A tyrosine sits on a strand of our target, the penicillinase repressor from Bombilactobacillus, and an antibody Fv gathers its heavy-chain loops around it.

Here is the target: MKRLTRRETDIMHVLWNATEALSARDIAQANPEISQNTIQSLIKKLLDENFIKVDGFKSTGTIYTRKFVPNISEQEYFFTTVSKKSFQKYLTAFITDNNNARELQDLKTKVNKRLKELQ

And here is the starting Fv: VH: QVQLVQSGGGLVQPGGSLRVSCAASGFTFTYYLMDWVRQAPGKGFEWVGRSPNPNDDKTTEYAASVRGRFTISRHTSEDLLYLELNTVKTEDTAVYFCARISEPDDDKDDLIPRFDIWGQGTMVTVSS VL: DIQMTQSPSSVSASVGDRVIITCRASQGISNYLAWYQQKPGRAPRLLIYDASSLQSGVPSRFSGRGSGTEFTLTINSLQPEDFATYYCQQSYSPLLTFGGGTKVEIK

Predicted complex (target, then binder):
């Protein structure tokens, strides 16, 4: 799995947070600091590298535009670029330094649920 | 290599049914719109219809001459496009081509349909 | 439906000639026009799309012009492999239509 650049990561975050497939125009609107031509170039690269896929077309009667979705989840990408050991270190630091008891309780609930499933 | 390889076809009686198949290879099938186009012997082309695409909010489109009689479908896991000809008439006699609608140019999102890859054609003859 | 009318229906020409084929639409179609070449017993080949854009791998002796209702395909310096039938196709309507074809023959 290739490492995403910062601009590619910005595009992927828009797609990972979307509730529906997005066109290149939708992606550009969510990233106004990136020119339309650069958006098209980055989309082509992300398609070629299988980070995104075409998931339908939008028609205005005479013109079609492609719609895109992620081909890899944010979690899948994260675990290809961060070692399990490094993640455990970050998680330990997050827990140790966290003063939000409700957030810690929510994590505990999720861990307990998963442990139950493994029995 | 990018290609469309067709199969099926042949002789069918008026009122009968026939299926023509189109196998895609060398490209990601679900990334493209696909059409059927036919050519009667010694004549020009007539567009037949456009395949459905997953998550497309438009229905499959058909020419008026075949609407209600022909069905276009995909078997996406097998990279197959189908044309089912039902209740055929002698005027349906033609070479049937599957065709891929090209992707947009690299610097554009908008696509005006044009056919960049064609199957080799499948002859369908409707005769008593 | 948008009717596409090609002229001439056929043309006799020699190698090296300049050939011009015209396609006329029954209504304005912007630049939503493609040109195809077809040899007998073969599938068509895309030459020109968006009225004037040359498809990859197509020789530069082919060029397209036009917008609205009038379009031309020009073959500069006809070659032996260019003897074929040529078709225009509009994409302005979802119901695509083709011209009747222009057969380019050896004189």
């Amino acid at each position: 799995m290739k490492r995403l650049t910062r601009r590619e990561t910005d595009i992927m975050h828009v797609l990972w947070n979307a509730t529906e497939a997005l066109s290149a125009r939708d992606i550009a609107q969510a990233n106004p600091e990136i020119s339309q031509n650069t958006i098209q170039s980055l989309i082509k690269k992300l398609l070629d590298e299988n980070f995104i896929k075409v998931d339908g077309f939008k028609s205005t009667g005479t013109i079609y535009t492609r719609k895109f979705v992620p081909n890899i989840s944010e979690q899948e990408y994260f675990f290809t670029t961060v070692s399990k050991k490094s993640f455990q270190k970050y998680l330990t630091a997050f827990i140790t330094d966290n003063n939000n008891a409700r957030e810690l309780q929510d994590l505990k609930t999720k861990v307990n649920k998963r442990l139950k499933e493994l029995q | 290599q990018v290609q469309l390889v067709q199969s099926g076809g042949g002789l069918v009686q008026p009122g009968g049914s026939l299926r023509v198949s189109c196998a895609a290879s060398g490209f990601t099938f679900t990334y493209y719109l696909m059409d059927w186009v036919r050519q009667a012997p010694g004549k020009g082309f007539e567009w037949v219809g456009r395949s459905p695409n997953p998550n497309d909010d438009k229905t499959t489109e058909y020419a008026a001459s075949v609407r209600g009689r022909f069905t276009i479908s995909r078997h996406t896991s097998e990279d197959l496009l189908y044309l089912e000809l039902n209740t055929v008439k002698t005027e349906d006699t033609a070479v049937y081509f599957c065709a891929r609608i090209s992707e947009p140019d690299d610097d554009k999102d908008d696509l005006i349909p044009r056919f960049d890859i064609w199957g080799q054609g499948t002859m369908v003859t409707v005769s008593s | 439906d948008i009717q596409m009318t090609q002229s001439p229906s056929s043309v006799s020409a020699s190698v090296g000639d300049r050939v011009i084929i015209t396609c006329r639409a029954s209504q304005g179609i912007s630049n939503y026009l493609a040109w195809y070449q077809q040899k007998p017993g073969r599938a068509p080949r895309l030459l020109i799309y968006d009225a004037s854009s040359l498809q990859s791998g197509v020789p530069s002796r082919f060029s397209g012009r036009g917008s609205g209702t009038e379009f031309t395909l020009t073959i500069n310096s006809l070659q032996p492999e260019d003897f074929a039938t040529y078709y225009c196709q509009q994409s302005y309507s979802p119901l695509l239509t083709f011209g009747g074809g222009t057969k380019v023959e050896i004189k």

Numbering runs sequentially along each chain, so our tyrosine is target Y64. However plausible they look, all the structures and binding effects here are computed, not measured. We compare each mutant with the reference, the best design so far.

## Mutant 1

Provided VH carries T to R at position 30, L to F at 33 and D to Y at 110, its predicted hold loosens drastically. In the reference, T30 grazes target V54, L33 lies against target F57 and Y64, and D110 meets target I63. The mutant has no reliable pose, so we cannot assign blame.

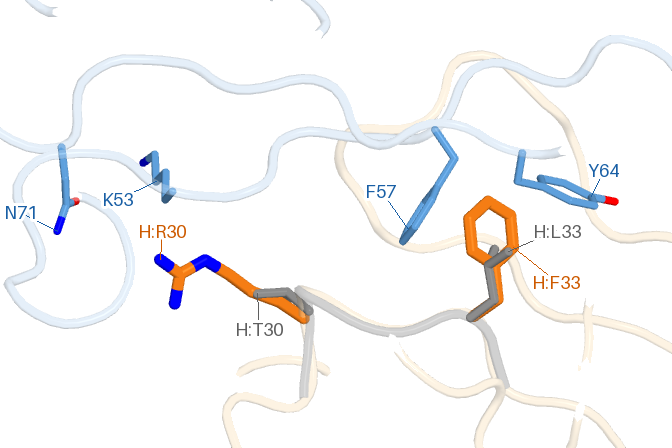
VH L33F and T30R are laid onto the earlier pose near target K53, F57 and Y64, with old side chains gray, new ones orange and the target blue. The close-ups each come from a single predicted structure, whose polar contacts are dashed; some don't hold up in repeat predictions, and the text doesn't count them.

## Mutant 2

With D to V alone at VH position 110, predicted affinity falls steeply. Valine might seem a natural partner for target I63, yet no dependable pose emerges. Perhaps this CDR-H3 position needs aspartate's charge or shape.

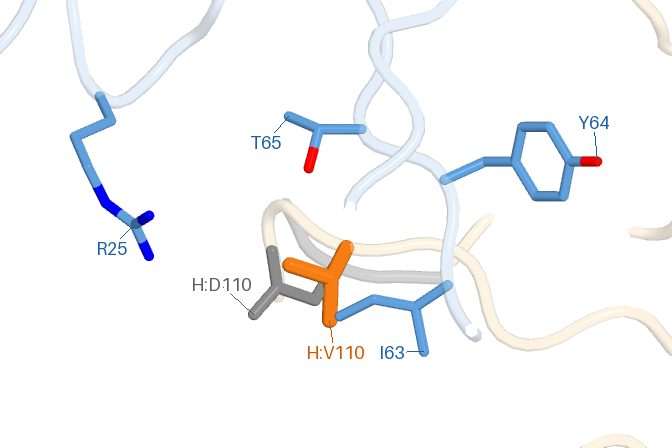
VH D110V is shown with target R25, I63, Y64 and T65.

## Mutant 3

Introducing D to T at VH position 109 keeps predicted affinity about level. Aspartate rests on target A24 and T65. Threonine keeps A24, adds Q40 and makes a backbone hydrogen bond to T65, while VL Y32 leaves target T62. These changes may cancel.

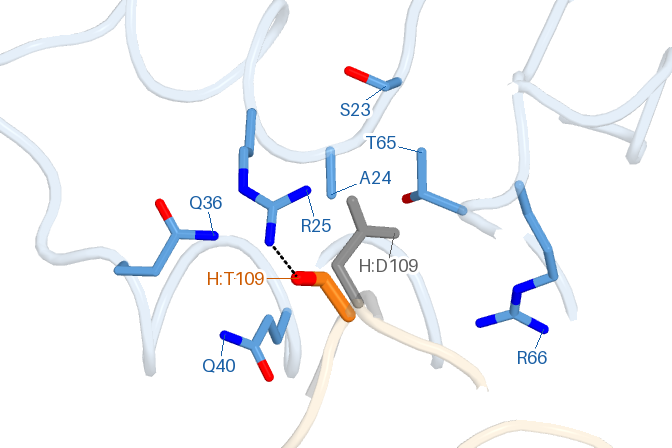
VH D109T is shown with target A24, R25, Q40 and T65.

## Mutant 4

The mutant with D to E at VH position 107 should bind about as well as the reference. Aspartate skims target N37 and Q40, and glutamate only Q40, so a longer acid apparently finds little to hold.

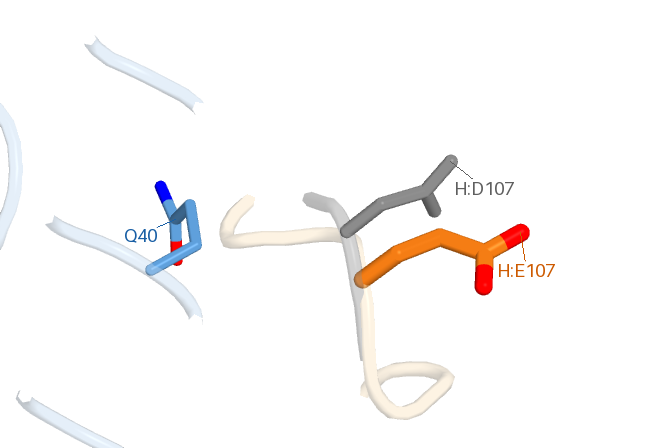
VH D107E is shown beside target Q40.

## Mutant 5

Next we evaluate K to L at VH position 58, and the computed call is neutral. This CDR-H2 lysine has no lasting contact, whereas leucine reaches target F57, S59 and Y64. The extra contacts bring no evident gain, and we keep the starting design.

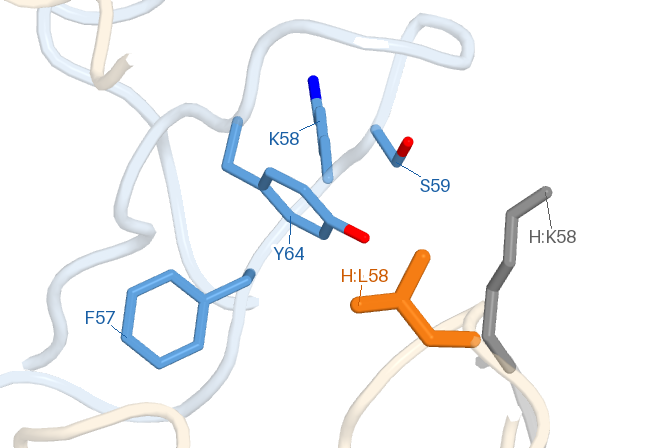
VH K58L is shown with target F57, S59 and Y64.

## Mutant 6

Combining VH T to V at position 30, N to R at 55 and P to Q at 104 gives a severely compromised binder in the model. Besides T30's light touch, we disturb N55's hydrogen bond to target D55 and P104's packing against target R66. Without a trustworthy pose, their effects are inseparable here.

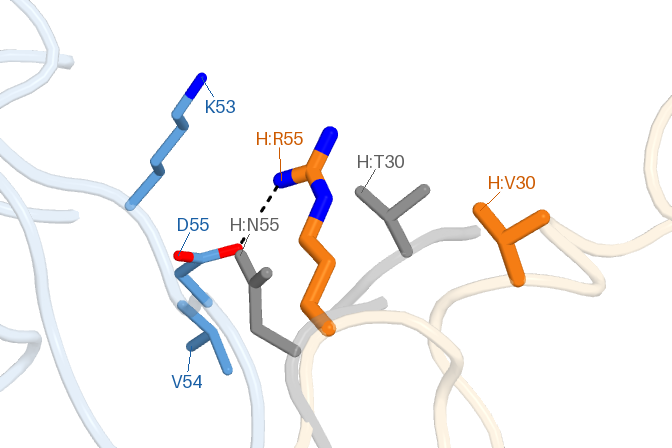
VH N55R and T30V are shown near target K53, V54 and D55.

## Mutant 7

Provided VH has R to S at position 50, D to I at 56 and D to N at 110, the modelled grip slackens greatly. Originally R50 hydrogen-bonds to target Y64, D56 brushes target F57, and D110 contacts I63. No convincing pose remains. Position 110 is again suspect, though serine's shorter reach could also matter.

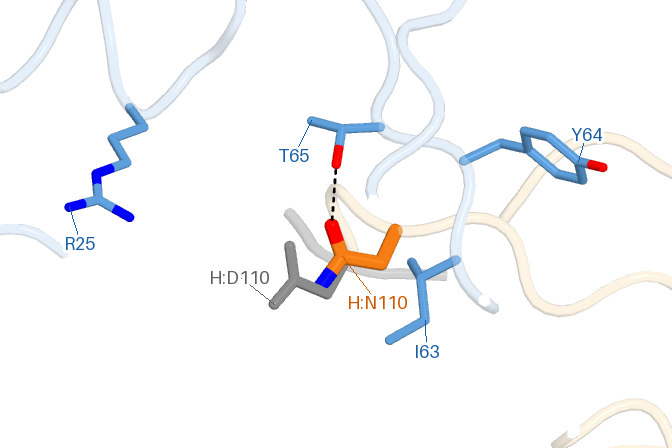
VH D110N is shown with target R25, I63, Y64 and T65.

## Mutant 8

With D to F at VH position 57, predicted affinity rises. Curiously, neither residue steadily touches the target. Instead, VH P52 and E61 now engage target Y64, while VH R50 loses its hydrogen bond there and VH P113 its packing. The effect may be indirect, through a resettled CDR-H2. This becomes our reference.

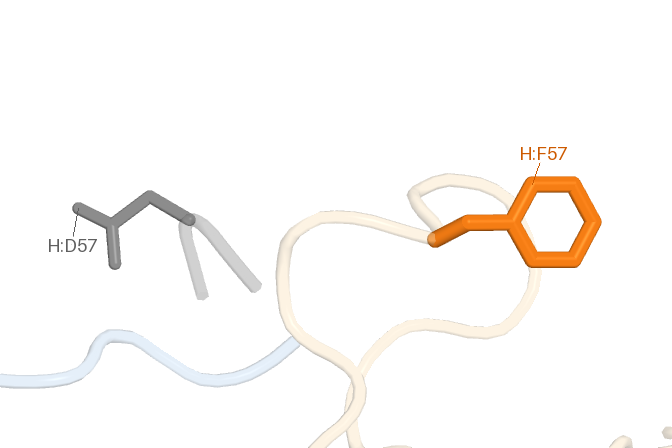
VH D57F is shown with the old binder laid onto the new pose, with no target residue close enough to draw.

## Mutant 9

Introducing VH Y to D at position 31, D to Y at 110 and L to I at 111 lowers predicted affinity. Y31 spreads across target L47, K53 and V54; aspartate keeps only V54, hydrogen-bonding to its backbone. Y110 still meets I63, and I111 keeps the backbone bond to Y64 but loses target T65. Reduced packing is a plausible cause, though no mutation is isolated.

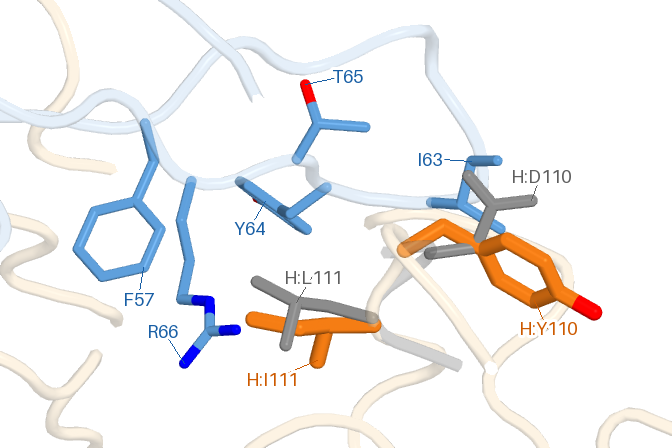
VH L111I and D110Y are shown with target F57, I63, Y64, T65 and R66.

## Mutant 10

The mutant with P to I at VH position 52 should roughly match the reference in binding. Proline contacts target Y64, and isoleucine adds target F57. But VH E61 stops packing against Y64 and VH I112 against I63, possibly offsetting that. The reference stands.

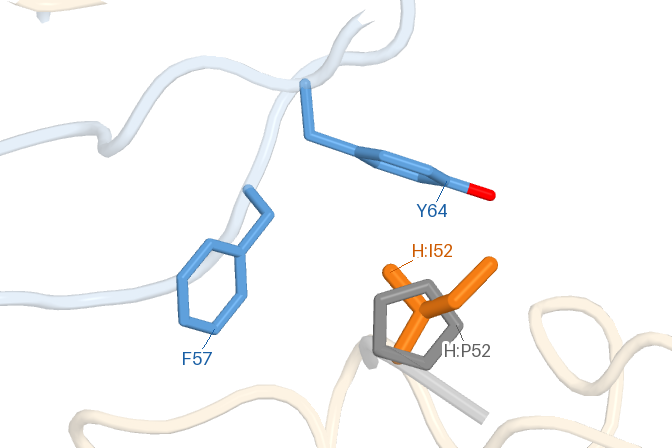
VH P52I is shown with target F57 and Y64.

## Mutant 11

We evaluate VH F to G at position 57 and L to V at 111, with VL S to N at 53, and the computed call is unfavorable. VH 57 and VL 53 make no steady contact before or after. Valine keeps the backbone bond to target Y64 but gives up R66. VH P52 and E61 also lose their packing on Y64, so removing the phenylalanine may undo its indirect benefit.

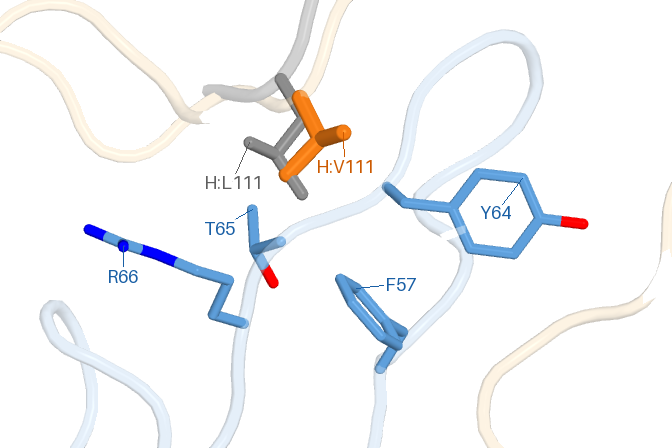
VH L111V is shown with target F57, Y64, T65 and R66.

## Mutant 12

The mutant with I to T at VH position 112 behaves, in the model, as a far weaker binder. Isoleucine lies against target I63; with threonine, the pose becomes uncertain. Both are beta-branched, so the likely trouble is a hydroxyl where a hydrophobic surface belongs.

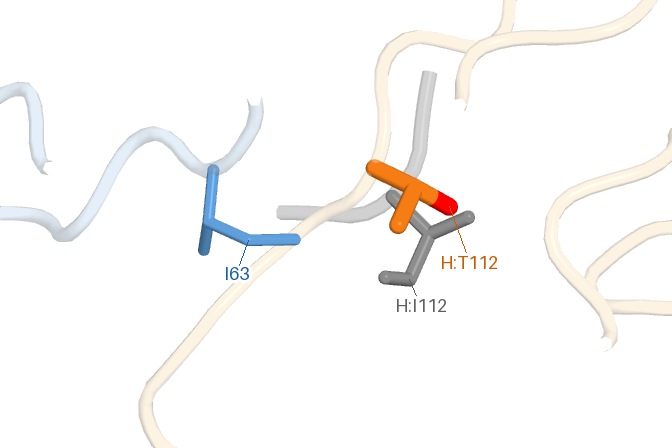
VH I112T is shown beside target I63.

## Mutant 13

Provided VH has P to Q at position 104, now alone, the predicted hold loosens dramatically. Proline rests against target R66, and glutamine yields no credible pose. The rigid ring probably helps shape CDR-H3, and its loss could have been enough to sink mutant 6.

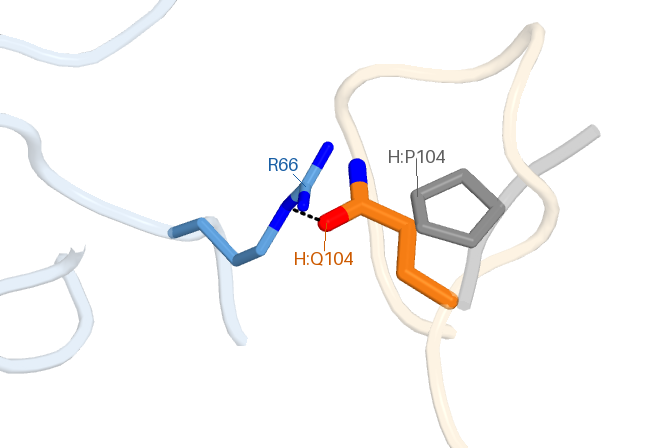
VH P104Q is shown beside target R66.

## Mutant 14

With VH P to I at position 52 and D to E at 109, plus VL P to K at 94, predicted affinity climbs. Where aspartate lay against target A24 and Q40, the longer glutamate reaches R25, forming a salt bridge and a hydrogen bond to its backbone. I52 stays on target Y64, while K94 only skims G61 and T62, where proline packed against T62.

Isoleucine alone was neutral, so glutamate is the tempting explanation, but it is never tried separately. All three mutations enter the reference.

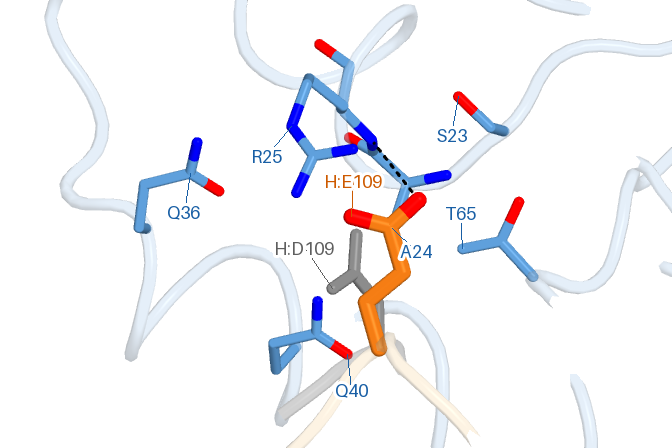
VH D109E is shown with target A24, R25, Q36, Q40 and T65.

## Mutant 15

Introducing VH D to L at position 107, L to F at 111 and I to V at 112 raises predicted affinity. Position 107 remains peripheral. F111 keeps the backbone bond to target Y64 and extends its packing to target F57 and T65. V112 settles against T62 and I63, where isoleucine had only been grazing I63. VH D110 also gains a salt bridge to target R25. The loop seems better seated, with the credit unassigned, and we keep all three.

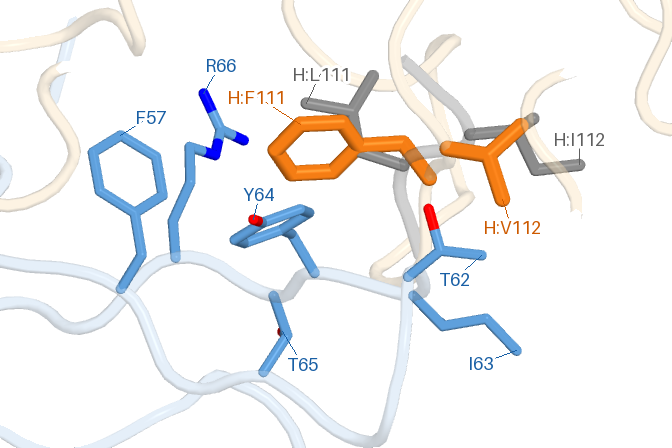
VH L111F and I112V are shown with target F57, T62, I63, Y64 and T65.

## What this target wants

Mutant 15 is our best design, predicted to bind far better than the start, with a confidently modelled interface. It carries the mutations of mutants 8, 14 and 15.

Here is its sequence: VH: QVQLVQSGGGLVQPGGSLRVSCAASGFTFTYYLMDWVRQAPGKGFEWVGRSINPNDFKTTEYAASVRGRFTISRHTSEDLLYLELNTVKTEDTAVYFCARISEPDDLKEDFVPRFDIWGQGTMVTVSS VL: DIQMTQSPSSVSASVGDRVIITCRASQGISNYLAWYQQKPGRAPRLLIYDASSLQSGVPSRFSGRGSGTEFTLTINSLQPEDFATYYCQQSYSKLLTFGGGTKVEIK

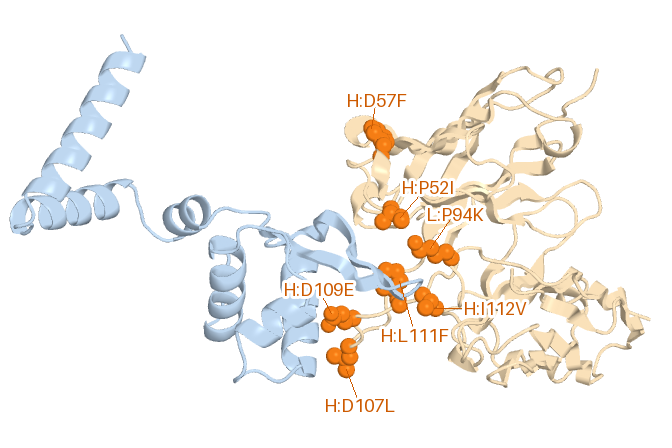
The final complex shows the target in pale blue and the binder in pale orange, with changed side chains as orange spheres.

The predictions favor hydrophobic cover for target F57 and Y64, supplied by VH L33, I52 and F111, with hydrogen bonds to Y64 from VH R50 and the backbone of 111. They favor acids facing target R25, namely VH E109 and D110, and a nonpolar residue at VH 112 against target I63. They also support keeping VH P104 against target R66, phenylalanine at VH 57 despite its lack of contact and, less certainly, VH Y31 across target L47, K53 and V54.

The clearest things to avoid, by these predictions, are valine at VH 110, threonine at 112 and glutamine at 104. Simply adding contacts, as at VH 58, promises little.